Scientist: The target is the sulfurtransferase TusB from Gammaproteobacteria: MLLHTVNKSAFNHSALGDCLRVAAPNDAVLLIENGVYGALNSSQDETDYSQRIKQLSANGARFYVLRADCEARGLDDSALLPAFQVTDDAGFVALAAEASATQSWY

The starting minibinder is: SLEEKRRRAWAKFAEFIGIYKARFGTVVPKPEHLAEIIKATARKTGLTEEQAREVYEEVQASL

The two are predicted to dock like this:
Amino acid sequence: MLLHTVNKSAFNHSALGDCLRVAAPNDAVLLIENGVYGALNSSQDETDYSQRIKQLSANGARFYVLRADCEARGLDDSALLPAFQVTDDAGFVALAAEASATQSWY
Amino acid sequence: SLEEKRRRAWAKFAEFIGIYKARFGTVVPKPEHLAEIIKATARKTGLTEEQAREVYEEVQASL
């Protein structure tokens, strides 16, 4: 299992898209900082990754956002795609501990 | 082998410290976070927790 972290918004950067092309079943994807915008259910046609996220989640991939980063940006749990779980700093450390390696996308 | 287990633990701790610093701004983890990474690393590598802690301290000293 790999942990992927994404700290850039999908609106302005290819980081999330690059991550989603590489992520395998049972990998974990954690959006942090501006990366949490990638979890929004208000998709744009050009950056709509919702189908790929749904597909990966169905194959066992896990998707997370940090609560603190969502709160700092005014994002409510109800605005997120269904696949995303809200986690925190302890959850981040637990994911890093579980993972055999971590890949940062920025 | 023990050498291979220690090498894998070293790589994991070096990576963790980098990720931790990027997120939290420090290379000194909170005690509860350190305990979790040592325990998980020991289990994954086959080291005892004491052996894993020794590797972690070596990684910290190399910074």

Colleague: All structures and binding effects here are computed estimates, untested by experiment.

Scientist: Evaluate p.Phe24Ile in the binder's first helix: better binder, worse binder, or equivalent?

Colleague: A far worse binder, by prediction. Phe24 rests against target Asp89 and Phe92, and with isoleucine no reliable bound arrangement emerges. A shorter, branched side chain probably cannot replace the flat ring.

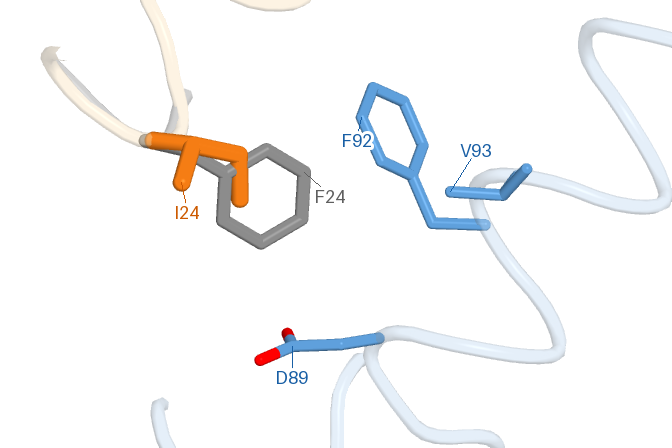
Binder p.Phe24Ile, overlaid on the earlier pose near target Asp89, Phe92 and Val93, with the old side chain gray, the new orange and target residues blue. Only one of the repeated predictions is pictured each time, with dashes for its possible hydrogen bonds; a bond that most other predictions lack is treated as absent in the text.

Scientist: Is p.Ile37Ser with p.Lys44Met, in the second helix, a gain-of-affinity combination?

Colleague: No, predicted affinity falls sharply, and the mutant cannot be placed with confidence. Ile37 touches target Ala97, while Lys44 hydrogen-bonds to the backbone of target Glu98. Serine offers less nonpolar surface and methionine's side chain cannot donate that bond, so either could be responsible.

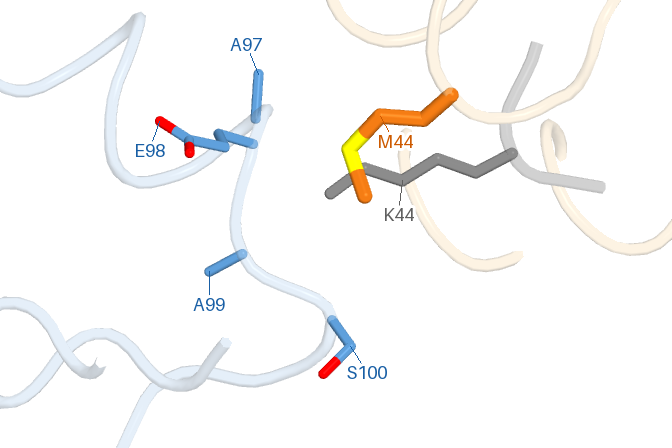
Binder p.Lys44Met near target Ala97, Glu98, Ala99 and Ser100.

Scientist: Do p.Lys12Tyr and p.Glu15Val, in the first helix, make this binder stickier?

Colleague: No, it is predicted to be much less sticky. Lys12 hydrogen-bonds to the target backbone at Ala96 and Ala99. Glu15 lies against target Ala101 and Thr102, bonding to the latter's backbone and side chain. The mutant has no clear pose, perhaps because this polar network is disrupted.

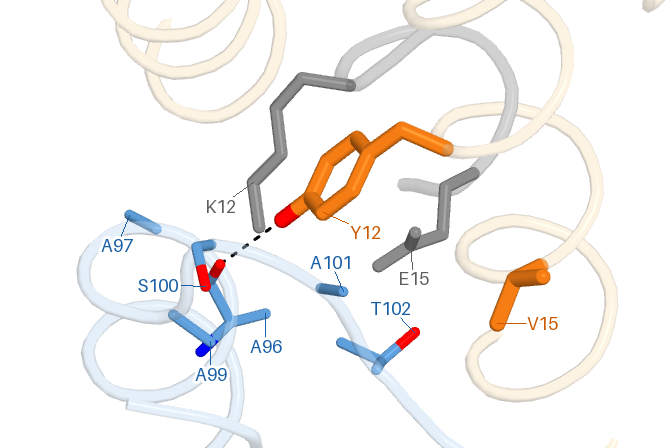
Binder p.Lys12Tyr and p.Glu15Val near target Ala96, Ala99, Ala101 and Thr102.

Scientist: Good or bad for binding: p.Phe24Tyr?

Colleague: Bad, in the model, though milder than isoleucine. Tyrosine keeps the ring, but its hydroxyl may be hard to accommodate beside target Asp89 and Phe92. That is an inference, since the mutant's placement is uncertain.

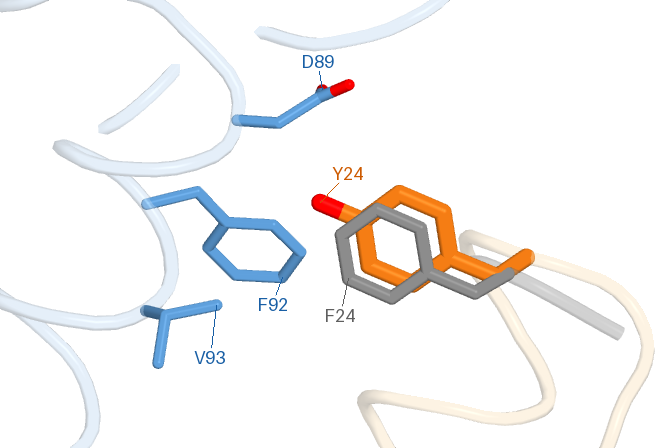
Binder p.Phe24Tyr near target Asp89, Phe92 and Val93.

Scientist: How would you characterise the impact of p.Lys44Gln on the bound state?

Colleague: Its predicted stability is essentially unaltered, so the starting design stays. Glutamine gives up packing against target Glu98 but hydrogen-bonds to the backbone there and at Ala97. Binder Lys12 also gains a bond to that alanine's backbone, while binder Glu15 loses its bond to target Thr102's side chain. A neutral donor seems sufficient here.

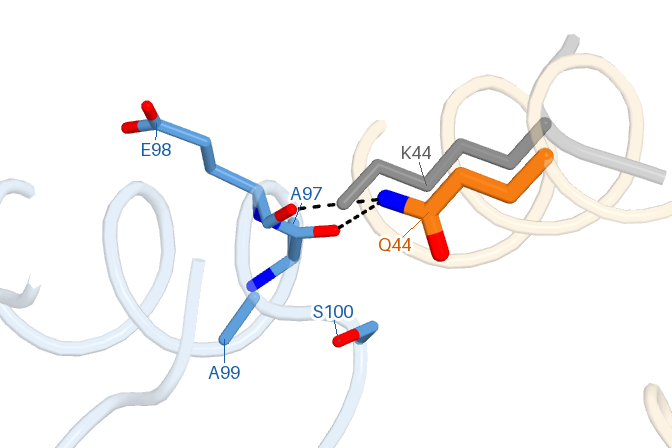
Binder p.Lys44Gln near target Ala97, Glu98, Ala99 and Ser100.

Scientist: Does p.Phe24Asn with p.Glu36Ile improve binding, or is it a liability?

Colleague: It's a large predicted liability, leaving no convincing complex. Asparagine removes the ring beside target Phe92, and isoleucine replaces a second-helix glutamate that leans on target Ala94. Earlier mutants make the ring a suspect, but the effects cannot be separated.

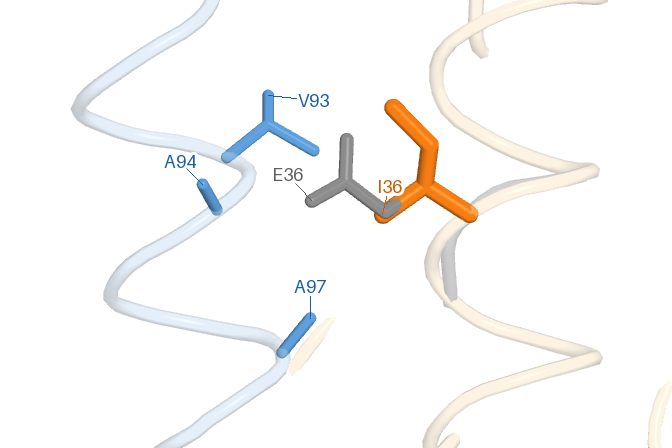
Binder p.Glu36Ile, overlaid on the earlier pose near target Val93, Ala94 and Ala97.

Scientist: Evaluate p.Glu15Phe with p.His33Val: better, worse, or equivalent?

Colleague: Far worse, as modelled, with no dependable pose. Phenylalanine cannot reproduce Glu15's hydrogen bonds to target Thr102, and valine may be too short to reach target Val93 from the second helix as His33 does.

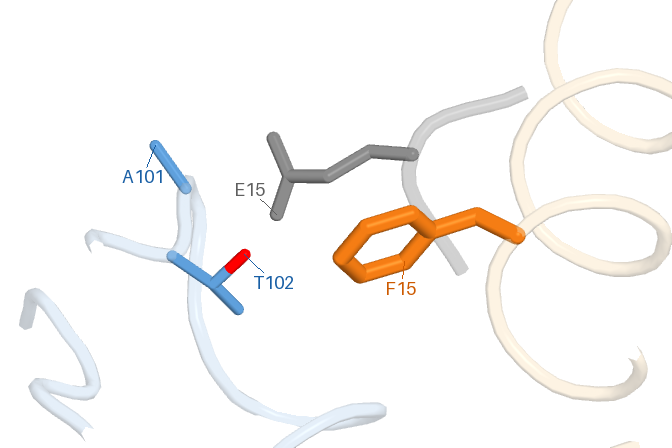
Binder p.Glu15Phe near target Ala101 and Thr102.

Scientist: Is p.Glu36Asp a gain-of-affinity substitution?

Colleague: No, it reduces predicted affinity and leaves the binding geometry unresolved. The charge is the same, so the shorter side chain may miss target Ala94, or aspartate's lower helix preference may unsettle the binder.

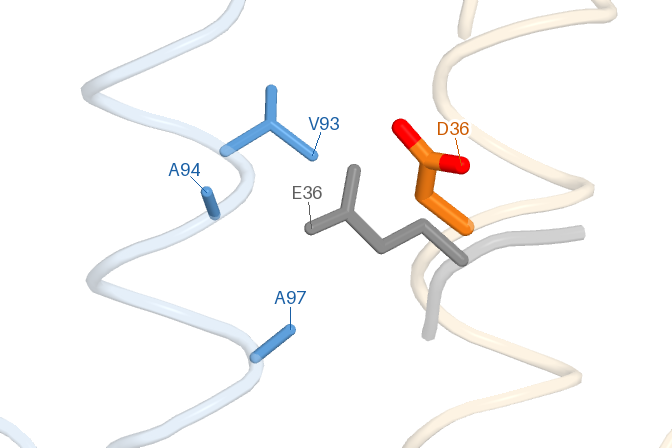
Binder p.Glu36Asp near target Val93, Ala94 and Ala97.

Scientist: Does p.Lys39Arg make this binder stickier to the target?

Colleague: No, it is expected to be about equally sticky, and it is not kept. Neither residue makes lasting contact with the target from this second-helix position, and the positive charge is preserved.

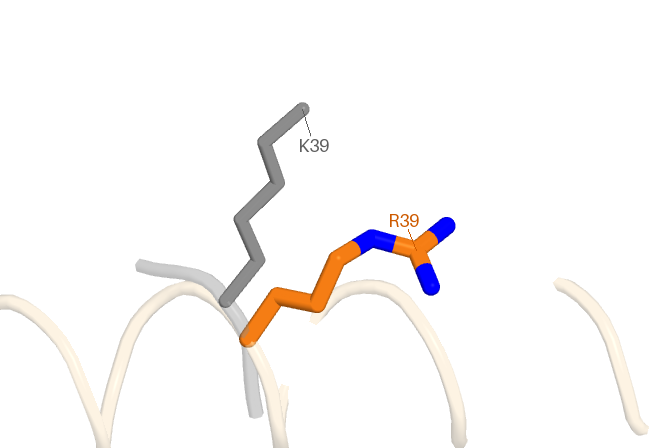
Binder p.Lys39Arg, with no target residue close enough to draw.

Scientist: Good or bad for binding: p.Glu15Tyr with p.Lys44Glu?

Colleague: Bad, according to the prediction, which yields no trustworthy pose. Tyrosine may fit poorly where Glu15 bonds to target Thr102. Glutamate at 44 cannot donate lysine's backbone bond to target Glu98, and might repel that residue. Either mutation could account for the loss.

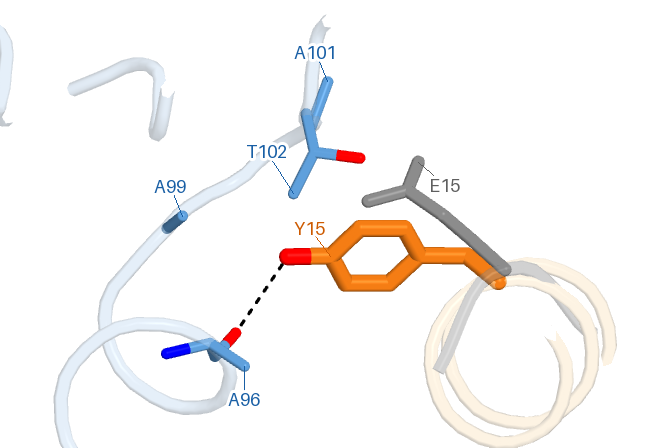
Binder p.Glu15Tyr near target Ala96, Ala99, Ala101 and Thr102.

Scientist: How does p.Arg23Ala, in the first helix, affect the bound state?

Colleague: The modelled bound state is destabilised. Arg23 forms salt bridges with target Asp69 and Asp89 and lies against target Leu66 and Phe92. Alanine has neither the charge nor the reach, which plausibly explains why the mutant finds no settled position.

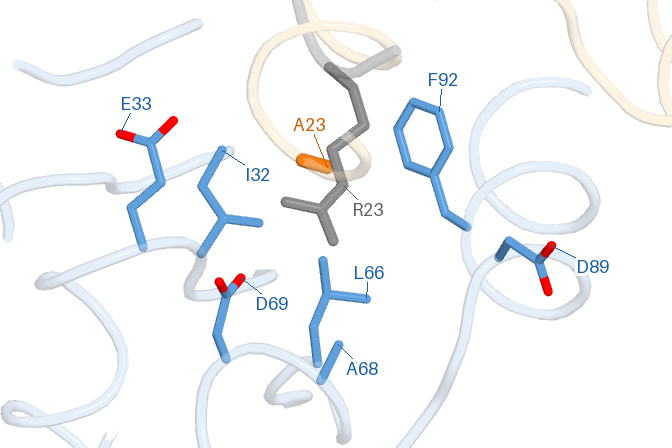
Binder p.Arg23Ala near target Glu33, Leu66, Asp69, Asp89 and Phe92.

Scientist: Does p.Lys12Ile improve binding, or is it a liability?

Colleague: It's predicted to be a severe liability. Isoleucine's side chain cannot replace lysine's hydrogen bonds to the backbone of target Ala96 and Ala99. The mutant's contacts are uncertain, but this position appears to need a long donor.

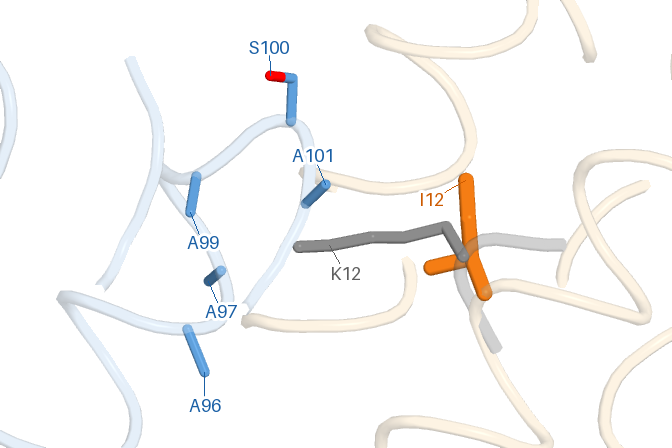
Binder p.Lys12Ile near target Ala96, Ala97 and Ala99.

Scientist: Evaluate p.Ile37Arg: better binder, worse binder, or equivalent?

Colleague: A much worse binder, computationally, so the start remains the best design so far. No clear complex emerges, possibly because a large charged group suits the nonpolar contact with target Ala97 poorly.

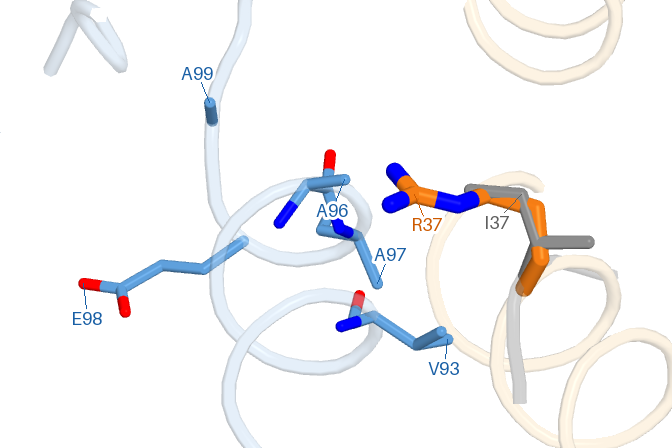
Binder p.Ile37Arg, overlaid on the earlier pose near target Val93, Ala96, Ala97 and Glu98.

Scientist: Is p.Phe16Leu with p.Ile37Met a gain-of-affinity combination?

Colleague: Yes, predicted affinity improves, making this the best design so far. In the first helix, Phe16 touches target Val93 and Ala96, whereas leucine touches Ala96 and Ala97. Binder position 37 shifts the opposite way, from target Ala97 to Val93. The exchange suggests complementary repacking, and neither mutation can take the credit alone.

Elsewhere, binder Arg23 gains a salt bridge to target Glu33 but leaves target Leu66. Binder Ile19 and His33 reach target Ala96 and Asp89, respectively, while binder Glu15 loses its contact with target Ala101 and its bond to target Thr102's side chain.

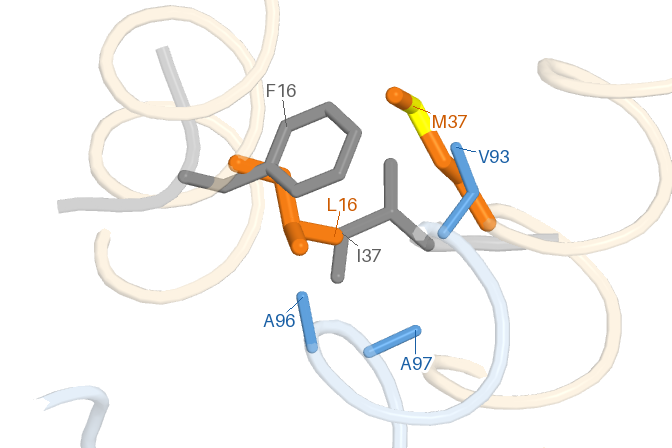
Binder p.Phe16Leu and p.Ile37Met near target Val93, Ala96 and Ala97.

Scientist: Starting from that design, do p.Leu16Phe and p.Arg23Ser make the binder stickier?

Colleague: No, far less sticky in the model, so Leu16 and Arg23 stay. Serine cannot form arginine's salt bridges with target Glu33, Asp69 and Asp89. Phenylalanine, replacing leucine against target Ala96 and Ala97, might also crowd binder Met37. Without a reliable pose, both explanations are tentative.

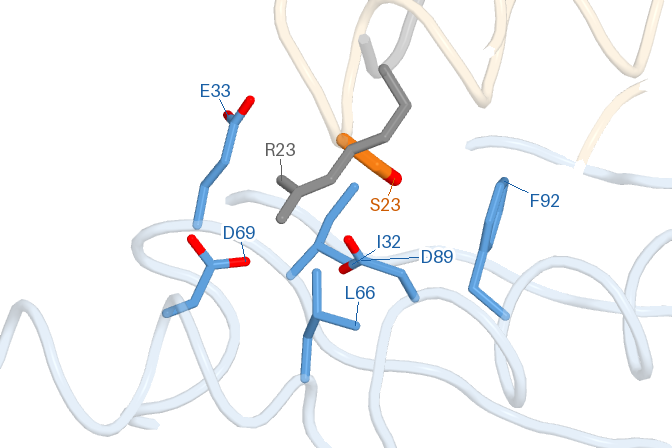
Binder p.Arg23Ser near target Glu33, Asp69, Asp89 and Phe92.

Scientist: Good or bad for binding: p.Ala40Gly, in the second helix?

Colleague: Good, by a large predicted margin, and it is kept. Ala40 sits against target Ala97, which glycine only grazes. Binder Glu36 picks up contact with target Ala94, and binder Lys44 trades packing against target Glu98 for packing and a hydrogen bond with target Ser100. Binder Ile19 loses contact with target Ala96. Glycine usually weakens helices, but removing the methyl group may let this one settle more favorably against the target.

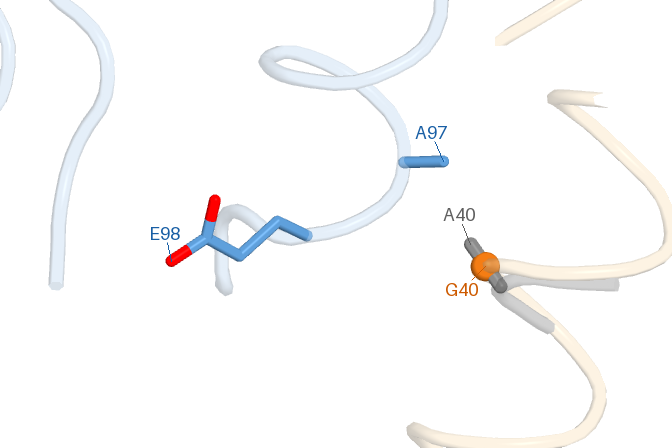
Binder p.Ala40Gly near target Ala97 and Glu98.

Scientist: Which design is best overall?

Colleague: The one carrying p.Phe16Leu, p.Ile37Met and p.Ala40Gly, which has a confidently modelled interface and is predicted to bind far better than the start: SLEEKRRRAWAKFAELIGIYKARFGTVVPKPEHLAEMIKGTARKTGLTEEQAREVYEEVQASL

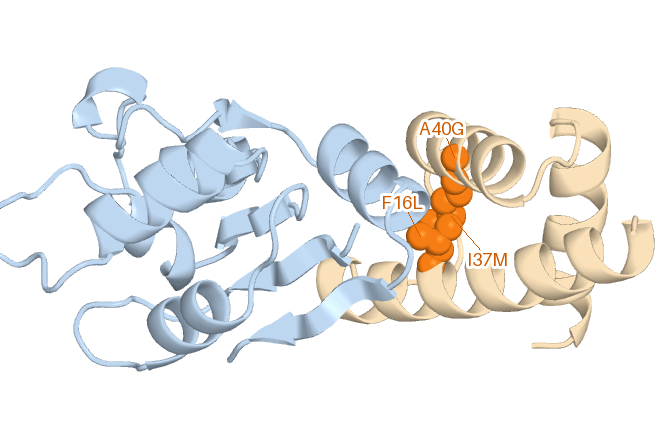
The final complex, with the target pale blue, the binder pale orange and side chains that differ from the start as orange spheres.

Scientist: What does this target want from a binder?

Colleague: The predictions favor closely fitted nonpolar side chains over target Val93, Ala96 and Ala97: binder Leu16 paired with Met37, and glycine at 40. Binder Ile19, Tyr20, His33 and Glu36 extend the packing along that target helix, and position 24 prefers phenylalanine, beside target Asp89.

Around this patch, they favor binder Arg23 facing the acidic target residues Glu33 and Asp69, and hydrogen bonds to the target backbone from binder Lys12, Glu15 and Lys44. Glutamine also serves at 44 in the starting design.

They argue against putting a charge at binder position 37, shortening Glu36, removing or hydroxylating the Phe24 ring, and replacing Lys12 or Arg23 with side chains that cannot make their polar contacts.